Researcher: The target is an IrrE N-terminal-like domain-containing protein: MKFKNAKGEKFDIEFRKPNKRFFGEDCDGYCTAKRVVINPDRTDQTQLNTIIHEVAHAFFWDKKEYEIKRYADTMSRLLYNELKWRKSIDKSKEK

The starting antibody Fv, its heavy (HC) and light (LC) chains each numbered sequentially, is: VH: EVQLVESGGGLVQPGGSLRLSCAASGFDVDDYTMHWVRQAPGKGLEWVASIMTYKGKTSYADSVKGRFTISADTSKNTAYLQMNSLRAEDTAVYYCARVGRPYMPLADLAYWGQGTLVTVSS VL: DIQMTQSPSSLSASVGDRVTITCRASQSIEDFVAWYQQKPGKAPKLLIYSADSLQSGVPSRFSGSRSGTDFTLTISSLQPEDFATYYCQQDFDLPATFGQGTKVEIK

Modeller: Every structure and binding effect here comes from computational prediction, and none is measured.

Researcher: What happens with HC Asp31Tyr + HC Leu106Ile + LC Asp91Glu?

Modeller: The candidate underperforms the starting design in silico, so the parent stays. HC Asp31 in CDR-H1 forms a salt bridge with target Lys64, which tyrosine cannot do. HC Leu106 grazes target Arg21, and the LC Asp91 backbone hydrogen-bonds to it. The candidate has no reliable placement, so its contacts cannot explain the result.

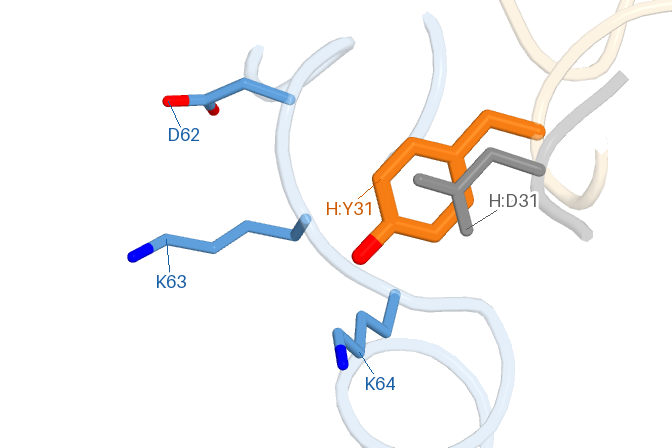
HC Asp31Tyr near target Lys63 and Lys64, with the old side chain gray, the new one orange and target residues blue. Here and below, any dashes link polar atoms that lie close in one sampled model; the description keeps to bonds found in a majority of the models.

Researcher: And HC Asp28Ser + LC Phe32Ile + LC Asp91Glu?

Modeller: The modelled interaction is about as strong as before, and the parent stays. HC Ser28 gives up a salt bridge to target Lys64. In CDR-L1, LC Ile32 loses the ring's contacts with target Arg21, Tyr30 and Thr32, while LC Glu91 drops the bond to Arg21. Why these losses cost so little is unclear.

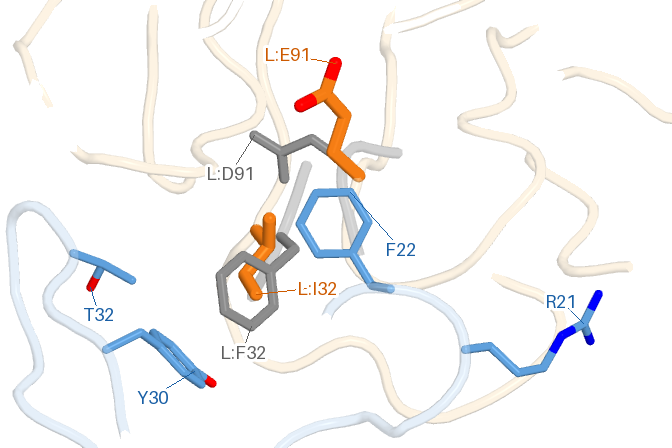
LC Phe32Ile + LC Asp91Glu with target Arg21, Phe22, Tyr30 and Thr32.

Researcher: What about HC Ala107Leu + LC Phe32Tyr?

Modeller: The modelled interface holds level, so neither replacement is kept. LC Tyr32 adds a hydroxyl, hydrogen-bonds to target Tyr30 and lies against Arg21 and Arg35. In CDR-H3, HC Ala107 only brushes target Arg21, and the larger leucine finds no lasting partner.

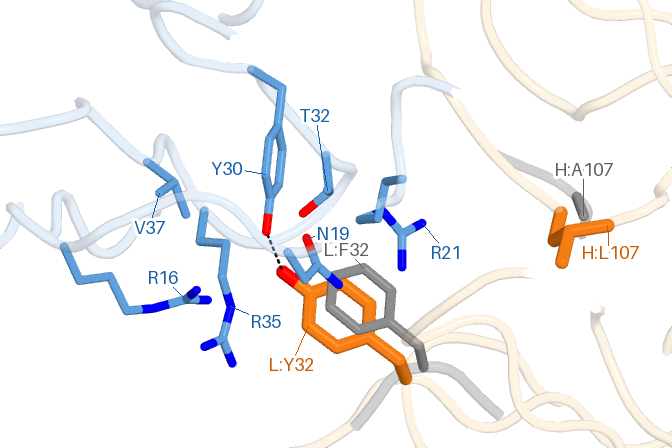
LC Phe32Tyr + HC Ala107Leu with target Arg21, Tyr30 and Arg35.

Researcher: How does HC Leu106Ser + LC Glu30Ile + LC Asp93Asn fare?

Modeller: It outperforms the parent in silico by a wide margin and becomes the new parent. In CDR-L3, LC Asp93 hardly reaches target Lys20, whereas the asparagine rests against it and hydrogen-bonds to its backbone, plausibly because an amide can donate a hydrogen bond. LC Ile30 surrenders a salt bridge to target Arg16, and HC Ser106 stays peripheral. Nearby, HC Pro105 gains target Tyr30, and HC Ser50 shifts from target Phe23 to Phe22. The loops appear to resettle, though no single replacement can take the credit.

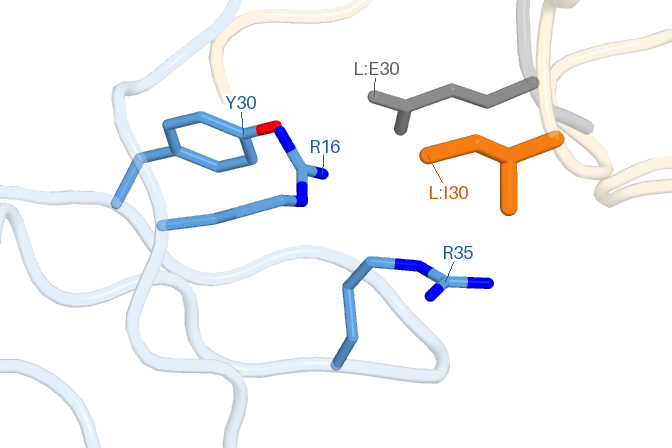
LC Glu30Ile with target Arg16, Tyr30 and Arg35.

Researcher: On that parent, what does HC Ser50Asp + HC Arg101Leu do?

Modeller: The modelled interaction gets weaker, and both are dropped. HC Asp50 in CDR-H2 trades contact with target Phe22 for a salt bridge to Arg21. HC Leu101 in CDR-H3 meets target Ala33 and Trp61 but lacks the arginine's salt bridge to Glu9. HC Pro105 and LC Leu94 also lose contact with target Phe23 and Phe22, respectively, so a charge may disturb this aromatic patch.

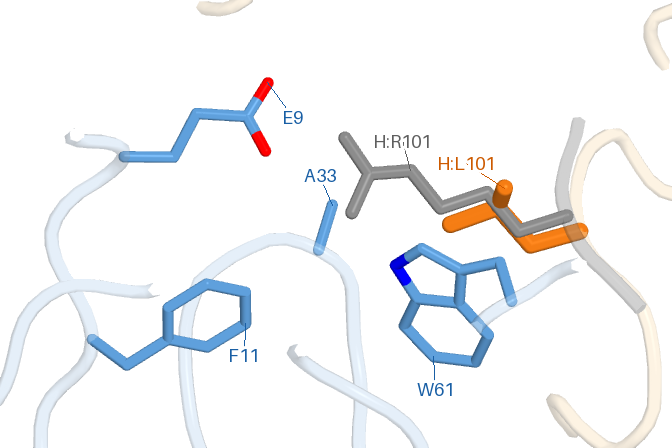
HC Arg101Leu with target Glu9, Ala33 and Trp61.

Researcher: Take HC Tyr103His + LC Phe92His + LC Leu94Ser.

Modeller: In silico it roughly matches the parent, which stays. In CDR-H3, HC His103 keeps the tyrosine's contacts with target His57 and Lys64, exchanging a hydrogen bond to the Glu65 backbone for bonds to the Trp61 and Lys63 backbones. In CDR-L3, LC His92 holds target Asn19 as phenylalanine does. LC Ser94 leaves target Arg21 but retains Phe22 and bonds backbone to backbone with Lys20. Histidine seems a workable ring at both sites.

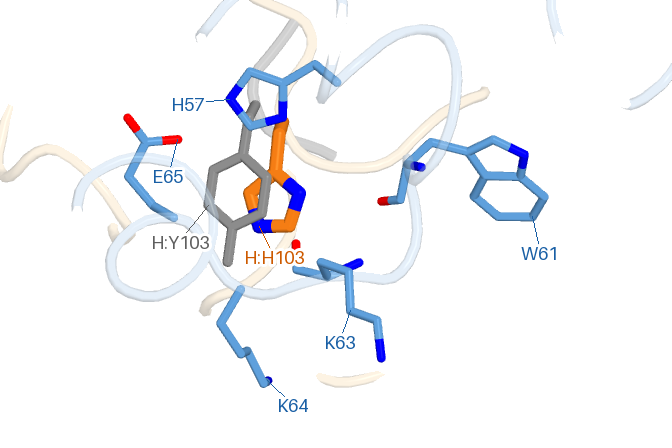
HC Tyr103His with target His57, Trp61, Lys63, Lys64 and Glu65.

Researcher: What comes of LC Phe32Leu + LC Asp52Leu?

Modeller: The modelled interface deteriorates, so the parent remains. LC Phe32 lies against target Arg21 and Arg35, whose flat, charged ends suit an aromatic ring, but leucine only skims Arg21. In CDR-L2, LC Leu52 loses the salt bridge to target Lys34, and the backbone bond from LC Ser50 to that lysine goes too. Either replacement could be responsible.

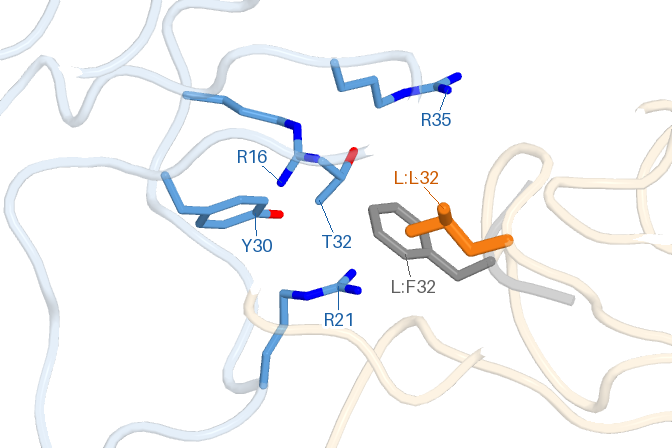
LC Phe32Leu with target Arg21, Tyr30 and Arg35.

Researcher: And HC Tyr103Arg + LC Phe92Gln?

Modeller: The modelled interaction gets much weaker, and the candidate is discarded. HC Arg103 still meets target His57 and Lys64 and even gains a salt bridge to Glu65. LC Gln92 keeps the backbone bond to target Asn19 but loses the ring's snug contact. Losing the rings, or placing a positive charge beside target Lys64, may outweigh the new bridge.

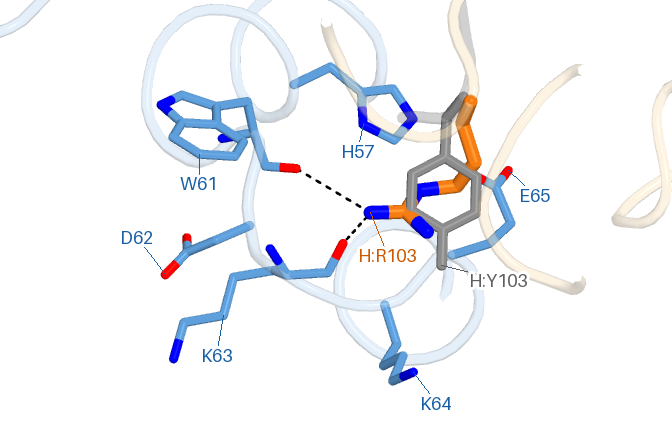
HC Tyr103Arg with target His57, Lys64 and Glu65.

Researcher: What about HC Ser50Leu + HC Arg101Trp + LC Phe32Met?

Modeller: This one underperforms badly in silico, leaving the parent in place. HC Leu50 touches target Phe22 as serine does. HC Trp101 retains target Trp61 without the Glu9 salt bridge. Flexible LC Met32 replaces the ring's firm contact with target Arg21 and Arg35 with glancing touches. The added heavy-chain bulk apparently brings no new partner in compensation.

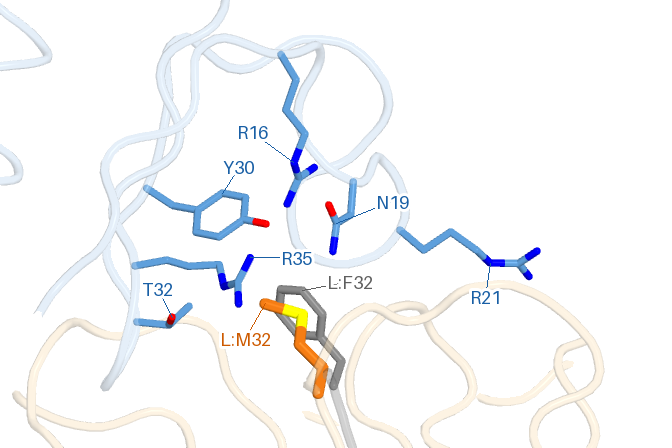
LC Phe32Met with target Arg21, Tyr30, Thr32 and Arg35.

Researcher: How does LC Phe32Trp + LC Ser50Glu + LC Asp91Trp compare?

Modeller: The modelled interface deteriorates sharply, and none is kept. LC Glu50 in CDR-L2 adds hydrogen bonds to target Thr32 and the Ala33 and Lys34 backbones. However, LC Trp32 leaves target Arg21 and Arg35 for Phe23 and Tyr30. LC Trp91 forfeits both the backbone bond and the salt bridge that aspartate makes with Arg21 in this parent. Releasing that arginine is a plausible cause.

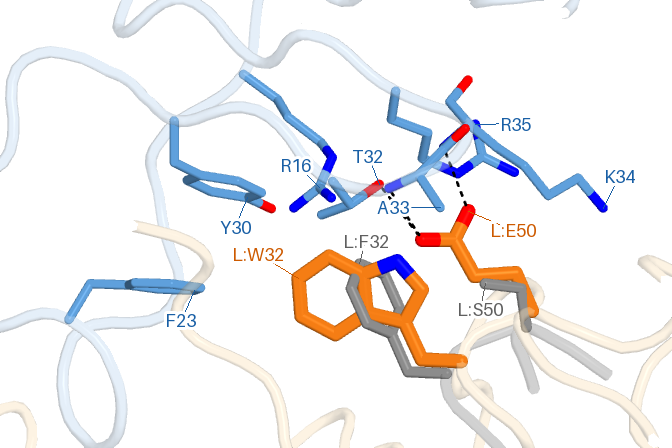
LC Phe32Trp + LC Ser50Glu with target Phe23, Tyr30, Thr32 and Lys34.

Researcher: And HC Arg101Tyr + LC Ser50Ala?

Modeller: The modelled interaction is essentially unchanged, so the parent stands. HC Tyr101 loses the bridge to target Glu9 but lies against Ala33 and Trp61, suggesting that the bridge is dispensable. LC Ala50 preserves the contact and hydrogen bond with target Lys34, since that bond uses the binder's backbone and needs no hydroxyl.

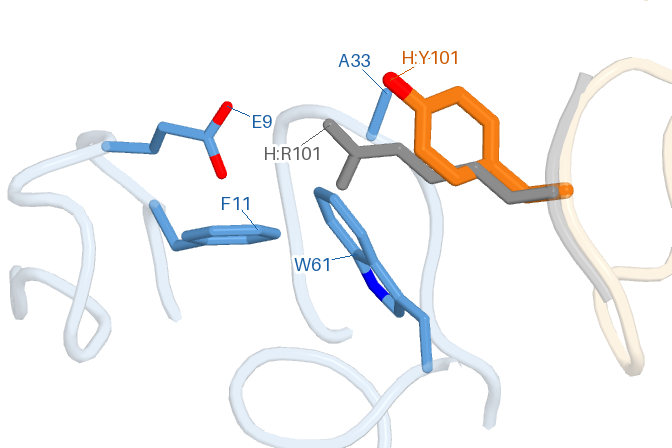
HC Arg101Tyr with target Glu9, Ala33 and Trp61.

Researcher: What does HC Arg101Phe + HC Pro105Arg + LC Ile30Thr give?

Modeller: A far weaker modelled interaction, so the parent stays. HC Pro105 in CDR-H3 nestles against target Phe22, Phe23 and Tyr30, with a backbone bond to Arg21, while arginine keeps only Phe22. HC Phe101 makes the same contacts as the tolerated tyrosine, and LC Thr30 loses only faint ones. That points to the proline, whose compact, rigid ring suits an aromatic cluster, though its effect is not isolated.

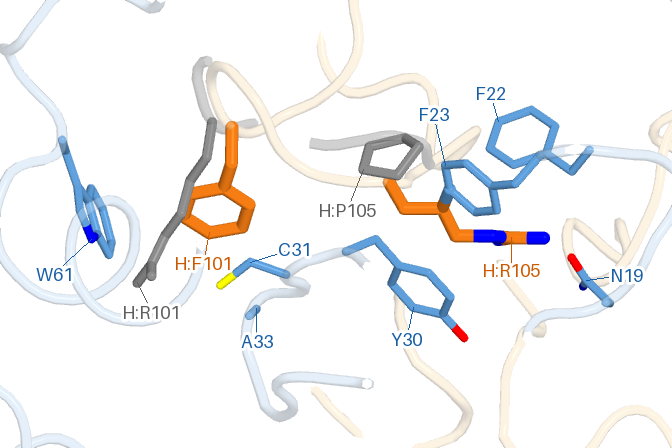
HC Pro105Arg + HC Arg101Phe with target Phe22, Phe23, Tyr30 and Trp61.

Researcher: Consider HC Met52Pro + HC Tyr103Trp + LC Asp91Glu.

Modeller: It underperforms in silico and is set aside. HC Met52 in CDR-H2 covers target Phe22 and Phe23, but the shorter proline scarcely reaches Phe22. HC Trp103 keeps the tyrosine's neighbours, moving its hydrogen bond from the target's Glu65 backbone to that of Lys63. LC Glu91 preserves the bonds to target Arg21. Lost hydrophobic cover is the most visible explanation.

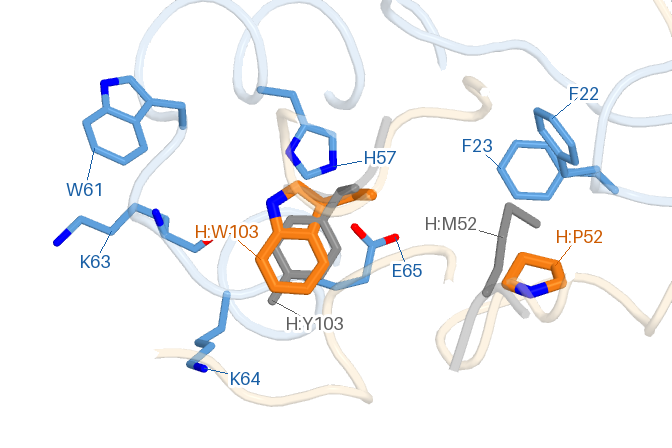
HC Tyr103Trp + HC Met52Pro with target Phe22, Phe23, His57 and Lys63.

Researcher: What about HC Ala107Leu + LC Phe32Tyr again, on the current parent?

Modeller: The modelled interface improves, and this candidate becomes the parent. HC Leu107 now sits against target Phe22, which alanine only brushes. LC Tyr32 keeps target Arg21 and Arg35, adds contact with Tyr30 and hydrogen-bonds to Arg16 and Tyr30, although LC Ser50 loses its bond to target Lys34. Since this pair makes no difference in the starting design, its benefit seems to depend on the replacements adopted in between.

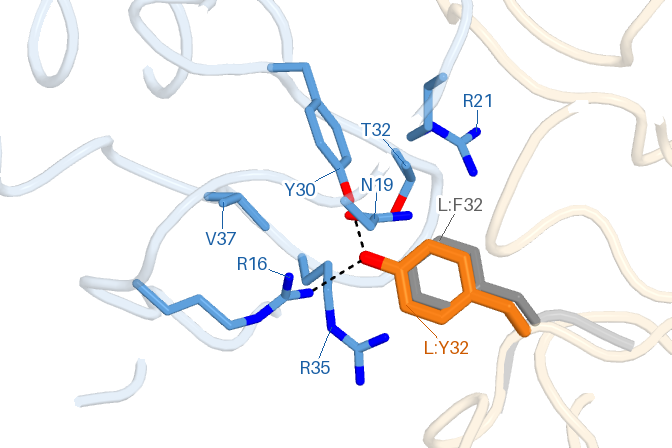
LC Phe32Tyr with target Arg16, Arg21, Tyr30 and Arg35.

Researcher: And HC His35Val + HC Lys55Ile + LC Asp52Gln?

Modeller: In silico it underperforms the new parent severely and is dropped. In the parent, HC His35 in CDR-H1 touches target Phe22, HC Lys55 in CDR-H2 touches Phe23, and LC Asp52 pairs with Lys34. The replacements remove a ring, a long side chain and an acid, but the predicted arrangement is too uncertain to show which matters.

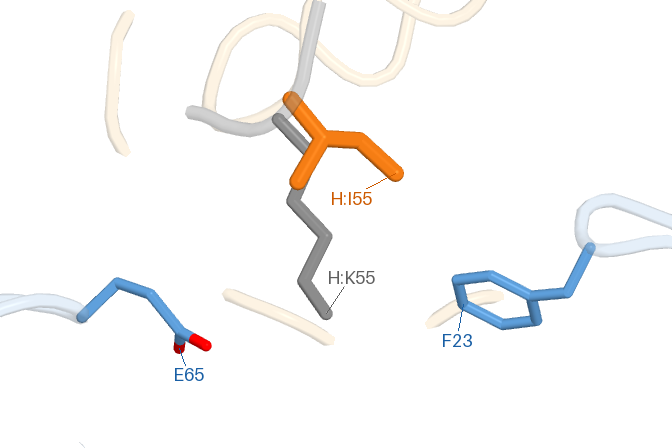
HC Lys55Ile with target Phe23 and Glu65.

Researcher: How about HC Asp28Leu + LC Tyr49Phe + LC Leu94Ala?

Modeller: The modelled interaction weakens, and the parent is retained. HC Leu28 in CDR-H1 loses the bridge to target Lys64, though serine loses it earlier without evident cost. Framework LC Phe49 still touches target Ala33. LC Ala94 keeps target Lys20 and Phe22 but leaves Arg21, much like the tolerated serine. HC Tyr103 also loses its bond to target Glu65. The contacts identify no single cause.

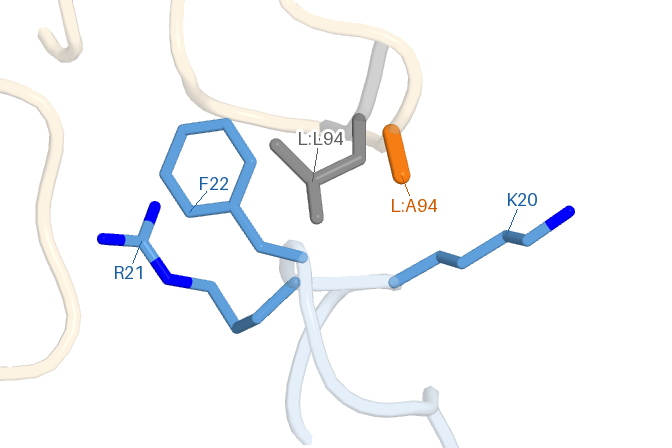
LC Leu94Ala with target Lys20, Arg21 and Phe22.

Researcher: Which design is best overall?

Modeller: The one carrying HC Leu106Ser + HC Ala107Leu + LC Glu30Ile + LC Phe32Tyr + LC Asp93Asn. It far outperforms the start in silico, with moderate confidence in the predicted interface. Its sequence is: VH: EVQLVESGGGLVQPGGSLRLSCAASGFDVDDYTMHWVRQAPGKGLEWVASIMTYKGKTSYADSVKGRFTISADTSKNTAYLQMNSLRAEDTAVYYCARVGRPYMPSLDLAYWGQGTLVTVSS VL: DIQMTQSPSSLSASVGDRVTITCRASQSIIDYVAWYQQKPGKAPKLLIYSADSLQSGVPSRFSGSRSGTDFTLTISSLQPEDFATYYCQQDFNLPATFGQGTKVEIK

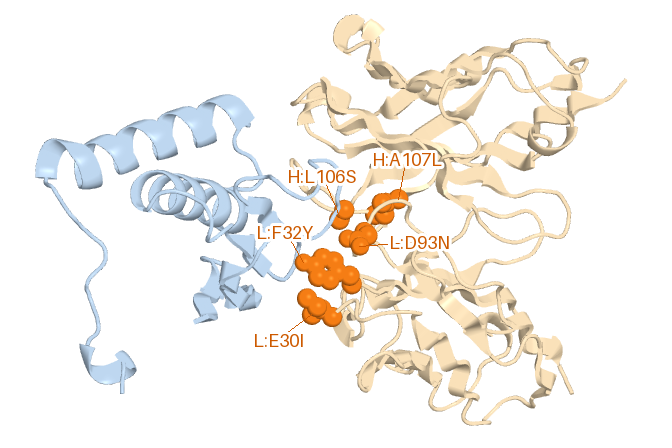
The whole final complex, with the target pale blue, the binder pale orange and side chains differing from the start as orange spheres.

Researcher: So what does this target want from a binder?

Modeller: The predictions favor close, uncharged contact around target Phe22, Phe23 and Tyr30, supplied by HC Met52, Pro105 and Leu107. Along the target's Asn19 to Arg21 loop, they favor an acid at LC 91, a ring at LC 92 and asparagine at LC 93. Tyrosine at LC 32 suits target Arg16, Arg21, Tyr30 and Arg35, while tyrosine or histidine at HC 103 suits target His57 and Lys64. Acids at HC 31, LC 31 and LC 52 complement target Lys64, Arg35 and Lys34, respectively.

They argue against charged replacements at HC 50, 103 and 105, proline at HC 52, tryptophan at LC 91, and leucine, methionine or tryptophan at LC 32. Because every candidate combines replacements, these preferences are inferences, and an extra salt bridge does not guarantee stronger predicted binding.